Edits to a minibinder against a DUF3127 domain-containing protein from Fipvunavirus

Target sequence, possibly one domain of the protein: MSSNRKTYNLEGKVIISTDVVQIERRDGNPFSKRTIGVETNEKQVVFFESRVDLDNEWQIGEQVKVQYYFAGSIKGDKIYNNIIASKILPNG

Starting binder, 83 residues: SEEEEQMEAFIRTVRENMELLERAAAGSTSNTATVLKTILEIVKENGGDDEAAKEELRAFFQGLNVTVEQAAILLQFFLARRQ

A model of the two together, with the target as the first chain:
Amino acid sequence: MSSNRKTYNLEGKVIISTDVVQIERRDGNPFSKRTIGVETNEKQVVFFESRVDLDNEWQIGEQVKVQYYFAGSIKGDKIYNNIIASKILPNG
Amino acid sequence: SEEEEQMEAFIRTVRENMELLERAAAGSTSNTATVLKTILEIVKENGGDDEAAKEELRAFFQGLNVTVEQAAILLQFFLARRQ
Repeated sequence: MSSNRKTYNLEGKVIISTDVVQIERRDGNPFSKRTIGVETNEKQVVFFESRVDLDNEWQIGEQVKVQYYFAGSIKGDKIYNNIIASKILPNG
Repeated sequence: SEEEEQMEAFIRTVRENMELLERAAAGSTSNTATVLKTILEIVKENGGDDEAAKEELRAFFQGLNVTVEQAAILLQFFLARRQ
């Protein structure tokens, strides 16, 4: 079992899907990510950081189900509140 | 109507920021940028004809299954990034 973190689910429509960017880390292990913006039926918009399925081209207007978790961090004097998509699936 | 006013505001925003939006679209290969590029082409091809632009945009948005309100979020994403 590689993960014990609390995850959540929401459903909505993809309204933003950005280019993938590569991030360099101090430990020499780069990773890639993009932003996926989803609007729920309740008109709430969430911008997820996604590090999975980066070869998949999510279409604008596509219905999805997103499994996600929260990952707050502190770097220097800045606080970051990331919402991380661990899984994105077509929903319709 | 509210949709009509939103479409008019949308088209005005695109026209007022055409050069910026063209540069933003050219710098990206994402599906979001592809949608923006199509929007820009529709508005550009119908310069000076708001009714033709609205009609074509409605058809495009319907094909994507998005509302003008949702498309406006996409538009603001590119505009906010210029700041």

The site comprised several target strands and their adjoining loops. Its hydrophobic centre, target Ile15, Ile16 and Ile60, was covered by binder Ile73, Leu74 and Phe77 from helix 4 and Val35 from helix 2. On one side, binder residues 28 to 32 formed hydrogen bonds with target Ser17, Asp19 and Trp58. On the other, binder Asn65, Glu69 and Gln70 met the target's charged Lys13, Glu39 and Lys43. All structures and effects on binding were computational judgements of a predicted interface, and none was measured. Each design was made from the template, meaning the best design so far, initially the starting binder.

Design 1. Lysine in place of Ser28 and isoleucine in place of Val66 left computed binding about level, and the template was kept. Both positions lay in binder loops. Lys28 gave up the serine's hydrogen bond to target Asp19 and only grazed that residue, while the larger Ile66 settled against target Ile60, which valine had hardly reached. A small loss and a small gain may have cancelled.

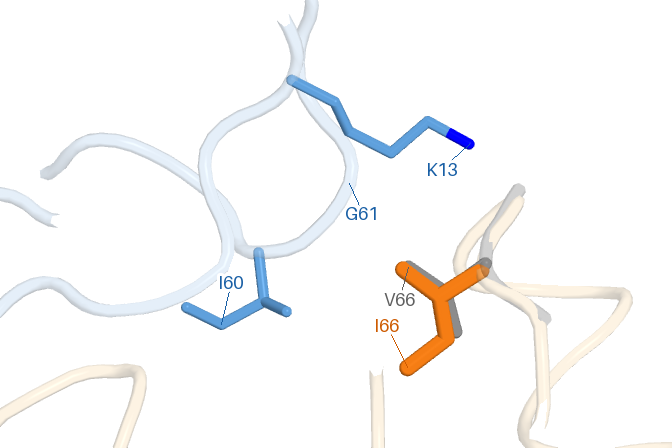
Isoleucine in place of binder Val66, with the old side chain gray, the new one orange, and target Lys13, Ile60 and Gly61 blue. Here and below, any dashes link polar atoms that lie close in one sampled model; some don't hold up in repeat predictions, and the text doesn't count them.

Design 2. With isoleucine in place of Thr32, computed binding went down sharply. The threonine, in helix 2, had formed a hydrogen bond to the backbone of target Ser17, and the edited binder could not be placed reliably. Isoleucine is bulkier and has no hydroxyl, so it probably both removed that bond and crowded the target strand.

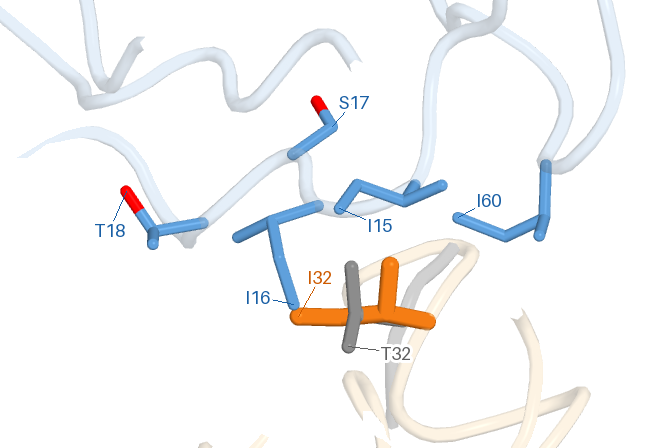
Isoleucine in place of binder Thr32, beside target Ile15 to Thr18 and Ile60.

Design 3. Tryptophan in place of Phe77 made little difference to computed binding and was not carried forward. The larger ring kept the phenylalanine's contacts with target Ile16 and Thr18 and also reached target Phe47. This helix 4 position evidently had room for another aromatic residue, although the extra reach brought no clear benefit.

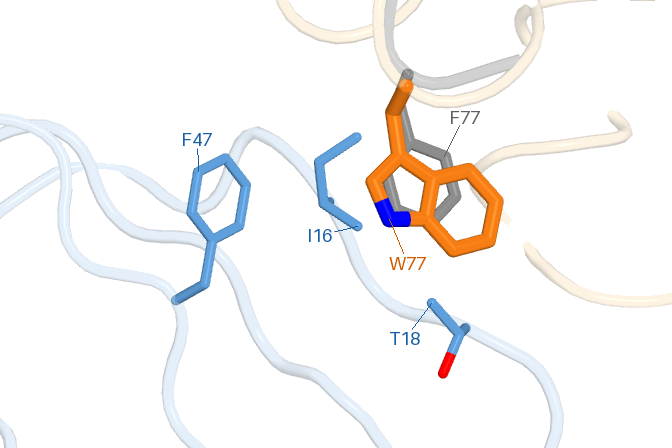
Tryptophan in place of binder Phe77, with target Ile16, Thr18 and Phe47.

Design 4. Leucine in place of both Ile73 and Phe77 sent computed binding far down. In the template, Ile73 rested on target Ile15, and Phe77 on target Ile16 and Thr18; the variant gave no dependable complex. Both positions remained hydrophobic, which suggested that side-chain shape or size mattered here, though neither edit could be blamed alone.

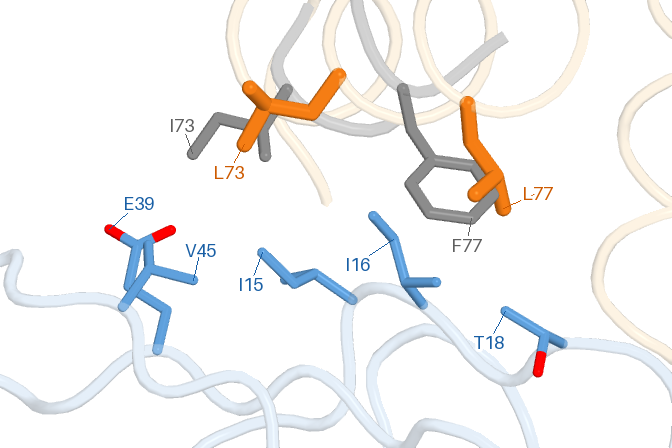
Leucines in place of binder Ile73 and Phe77, facing target Ile15, Ile16, Thr18, Glu39 and Val45.

Design 5. Alanine in place of Asn31 and arginine in place of Gln76 held computed binding steady, so the template stood. Ala31, in helix 2, exchanged a hydrogen bond to the backbone of target Trp58 for nonpolar contact with target Ile60, and binder Thr32 gained a backbone-to-backbone hydrogen bond with target Ser17. These gains may have offset the loss. Position 76 made no lasting contact with the target in either form.

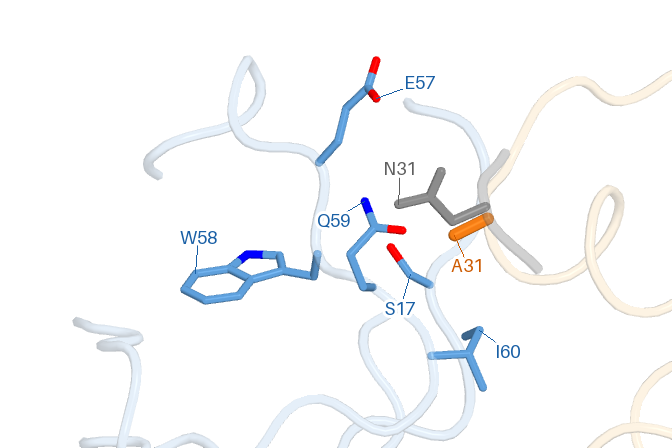
Alanine in place of binder Asn31, near target Ser17 and Glu57 to Ile60.

Design 6. Glutamate in place of Phe77 brought computed binding down steeply, and the binder's position became uncertain. The edit replaced the ring covering target Ile16 and Thr18 with a carboxylate. Given that tryptophan had been tolerated, the likely cause was the loss of a broad nonpolar surface together with the cost of burying a charge.

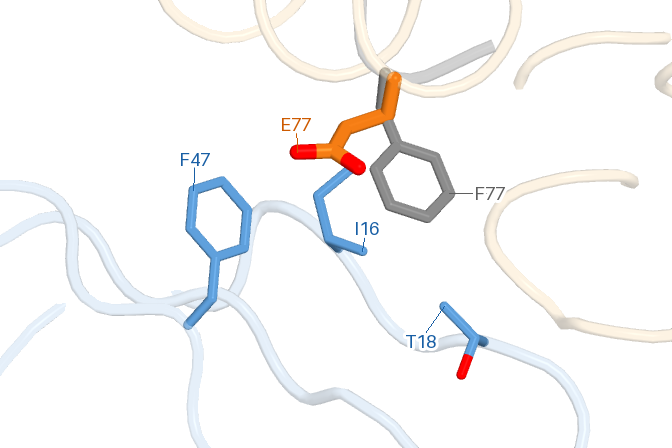
Glutamate in place of binder Phe77, overlaid on the template's pose, with target Ile16, Thr18 and Phe47.

Design 7. With histidine in place of Leu64, computed binding was essentially unchanged, and the edit was not kept. Either side chain at this helix 3 position only brushed target Ile60 and Gly61. The neighbouring binder Asn65 gained a hydrogen bond to the backbone of Gly61, without evident benefit.

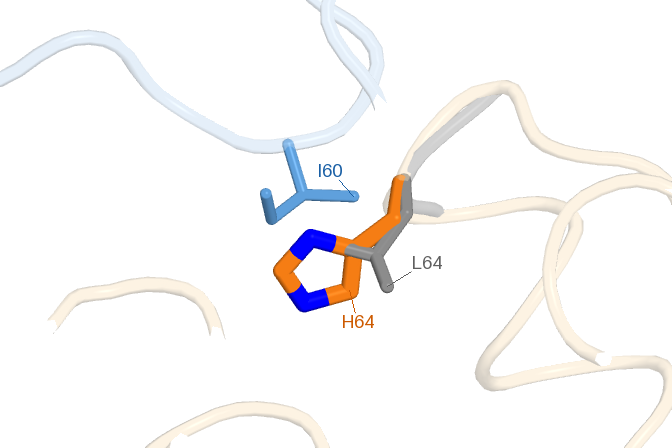
Histidine in place of binder Leu64, next to target Ile60.

Design 8. Aspartate in place of Asn31 drove computed binding far down, leaving no trustworthy arrangement of the complex. Asparagine had bonded to the backbone of target Trp58, and aspartate, though similar in shape, is charged and cannot donate a side-chain hydrogen bond. Alanine had lost the same bond at no net cost in design 5, so the more plausible problem was a negative charge near the target's backbone carbonyls and Glu57.

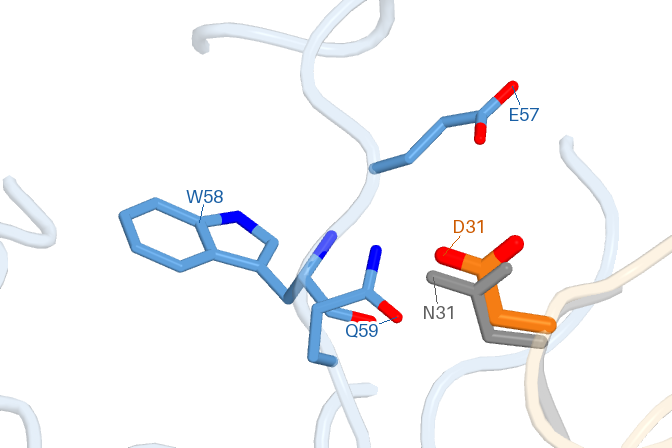
Aspartate in place of binder Asn31, overlaid on the template's pose, with target Glu57, Trp58 and Gln59.

Design 9. Valine in place of Ser28 was combined with histidine in place of Gln70, and computed binding went down by a wide margin. Val28 lay against target Asp19 without the serine's hydrogen bond. His70, in helix 4, kept the glutamine's contacts with target Ile15 and Glu39 but lost its hydrogen bond to target Lys13. Binder Thr29 also lost a bond to Asp19, and binder Ser30 its contact with target Thr18; new contacts with target Asp19, Phe47 and Gln59 did not compensate. Glutamine's amide, both donor and acceptor, may be well suited to bridging Lys13 and Glu39, but the edits were not separated.

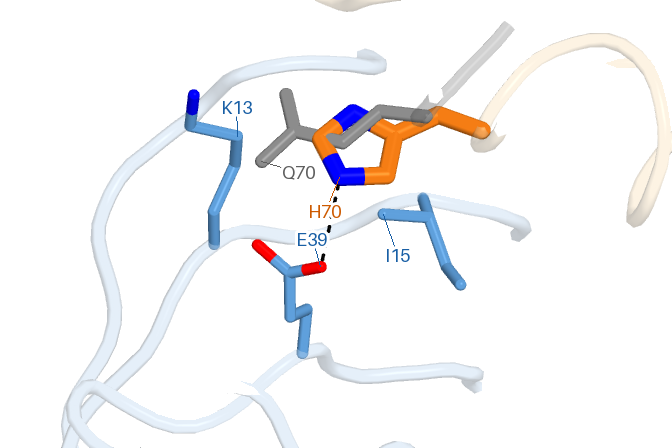
Histidine in place of binder Gln70, with target Lys13, Ile15 and Glu39.

Design 10. With asparagine in place of Val66 and isoleucine in place of Leu74, computed binding went down heavily, and no reliable binding mode emerged. Val66 had sat at the fringe of target Lys13, Ile60 and Gly61, and Leu74 against target Ile16. A polar group near Ile60, a differently branched side chain in helix 4, or both could have been responsible.

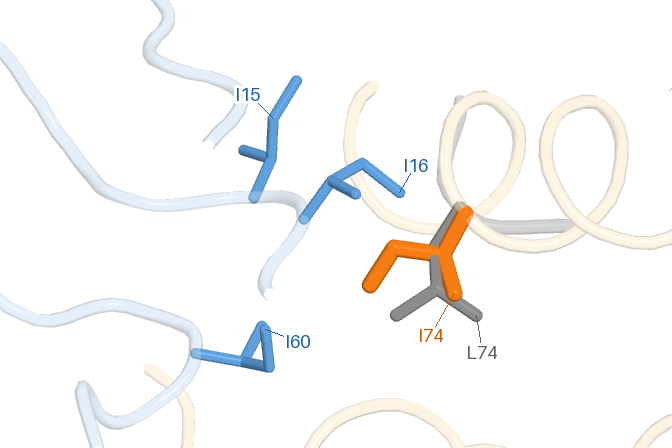
Isoleucine in place of binder Leu74, overlaid on the template's pose, with target Ile15, Ile16 and Ile60.

Design 11. Threonine in place of Ser30 and valine in place of Ile73 took computed binding down. Ser30 had tied the binder loop to target Ser17 and Asp19 through hydrogen bonds, whereas Thr30 merely leaned on Asp19. Binder Thr29 lost its bonds to Asp19 as well, and binder Asn31 shifted from target Trp58 to Glu57 and Gln59. Val73 still met target Ile15 and added target Val45. The contacts thus pointed to a loop displaced by threonine's extra methyl group, although a contribution from valine could not be excluded.

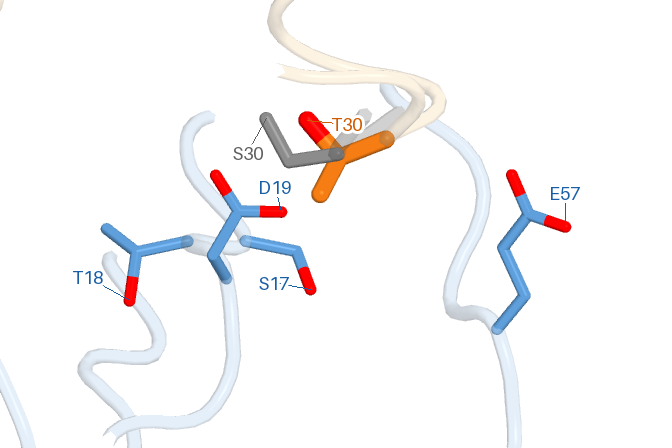
Threonine in place of binder Ser30, near target Ser17, Thr18, Asp19 and Glu57.

Design 12. Aspartate in place of Ile73 caused a large drop in computed binding. Isoleucine had covered target Ile15, and the variant had no well-defined position on the target. A short acidic side chain probably left that nonpolar surface poorly covered, and it may also have been repelled by nearby target Glu39.

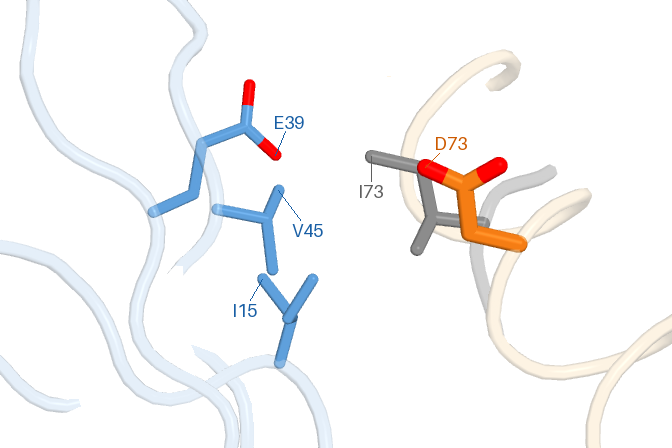
Aspartate in place of binder Ile73, with target Ile15, Glu39 and Val45.

Design 13. With valine in place of Phe78, computed binding went up, and this design became the template. Neither residue at this helix 4 position made persistent contact with the target. However, the adjacent binder Phe77 now also reached target Thr35 and Phe47, and binder Thr32 gained a backbone-to-backbone hydrogen bond with target Ser17, while binder Thr29 lost a bond to target Asp19. The effect appeared indirect: a smaller side chain may have let the helices sit more closely on the site.

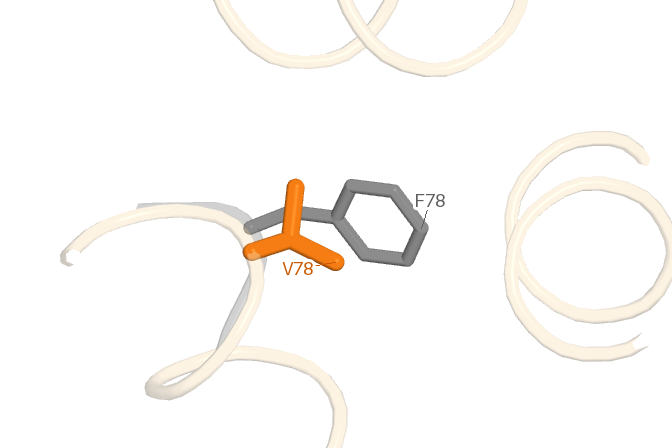
Valine in place of binder Phe78, with no target residue near enough to be drawn.

Design 14. Phenylalanine in place of Leu64 pushed computed binding far below that of the new template, and the complex could not be modelled with confidence. Leucine's marginal contacts with target Ile60 and Gly61 did not explain so large an effect. Histidine had been tolerated on the earlier template, so the somewhat larger, nonpolar ring may have disturbed local packing.

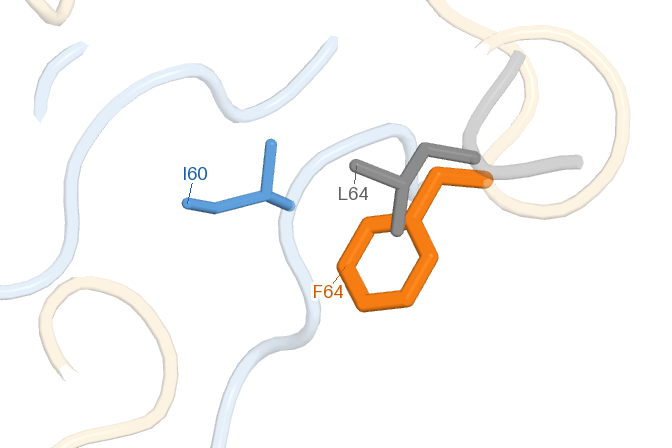
Phenylalanine in place of binder Leu64, next to target Ile60.

Design 15. Lysine in place of Ser28 and alanine in place of Asn31 moved computed binding up, and both joined Val78 in the template. Lys28 lay against target Asp19 instead of hydrogen bonding to it, putting a positive residue beside an acidic one. Ala31 dropped the bond to target Trp58 but stayed on target Ile60, which binder Leu74 now reached too. Charge complementarity and fuller coverage of Ile60 were both plausible contributors. Each edit had appeared with another partner without gain, in designs 1 and 5, so the benefit may have depended on their pairing or on Val78.

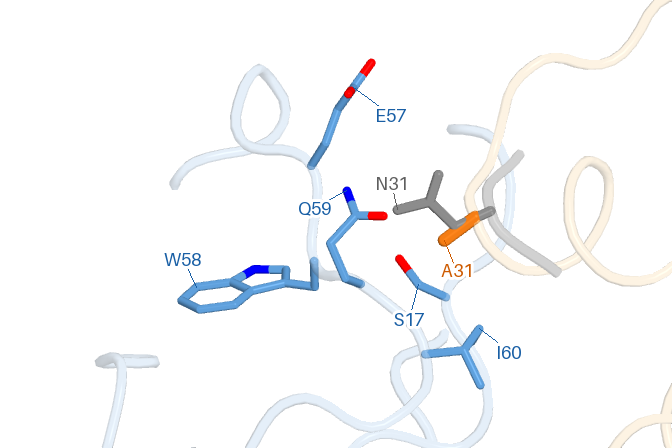
Alanine in place of binder Asn31, with target Ser17 and Glu57 to Ile60.

Design 16. Threonine in place of Val35 left computed binding much as it was, and valine was retained. Valine had rested on target Ile60 from helix 2, while threonine, similar in shape but with a hydroxyl for one methyl group, made only glancing contact. Binder Ala31 and Leu74 may have covered Ile60 well enough to absorb the change.

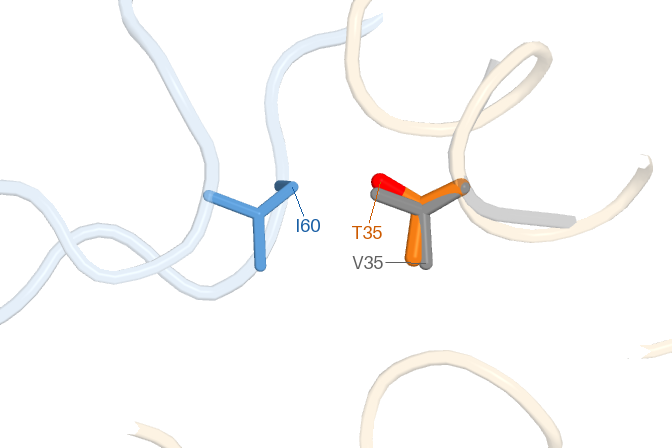
Threonine in place of binder Val35, beside target Ile60.

Design 17. With isoleucine in place of Leu74 and alanine in place of Arg82, computed binding scarcely moved, and the template stayed. Ile74 kept the contact with target Ile16 but lost that with target Ile60, and position 82 had no stable target contact before or after. This tolerance suggested that Asn66 had been the more damaging edit in design 10, although the templates differed.

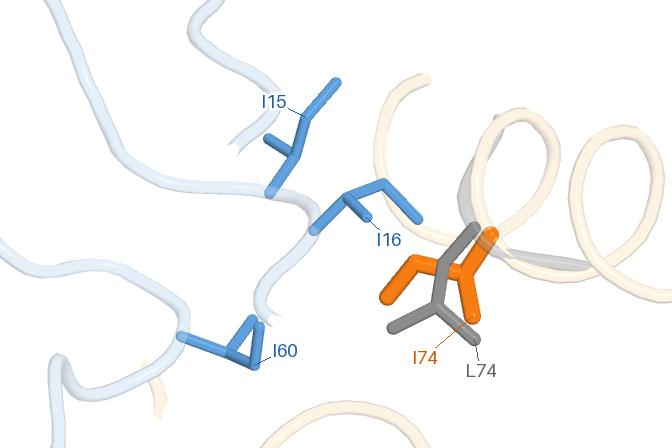
Isoleucine in place of binder Leu74, facing target Ile15, Ile16 and Ile60.

The best design overall was design 15, with lysine in place of Ser28, alanine in place of Asn31 and valine in place of Phe78. Its computed binding was far above that of the starting binder, and its interface was predicted with confidence.

Final sequence: SEEEEQMEAFIRTVRENMELLERAAAGKTSATATVLKTILEIVKENGGDDEAAKEELRAFFQGLNVTVEQAAILLQFVLARRQ

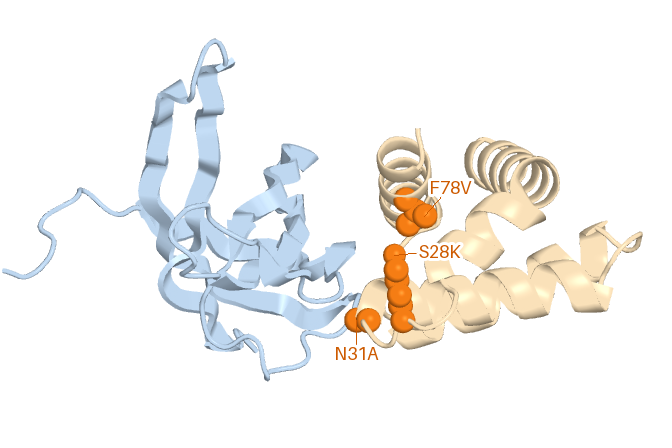
The final complex, with the target pale blue, the binder pale orange, and the side chains that differ from the start as orange spheres.

The predictions favored a binder that covered target Ile15, Ile16 and Ile60 with well-fitting nonpolar side chains: isoleucine at binder position 73, leucine or isoleucine at 74 and an aromatic ring at 77, supported by Ala31 and Val35. Around this centre they favored small hydroxyl-bearing residues, binder Ser30 and Thr32, along target Ser17 to Asp19, and binder Gln70 bridging target Lys13 and Glu39. The salt bridge from binder Glu69 to target Lys43 remained but was never tested. Valine was preferred to phenylalanine at binder position 78, and on that background the pair Lys28 and Ala31 raised computed binding further.

The predictions disfavored acidic residues at binder positions 31, 73 and 77, isoleucine at 32 and phenylalanine at 64. On the weaker evidence of paired edits, they also argued against threonine at 30, asparagine at 66, histidine at 70 with valine at 28, and leucine at both 73 and 77.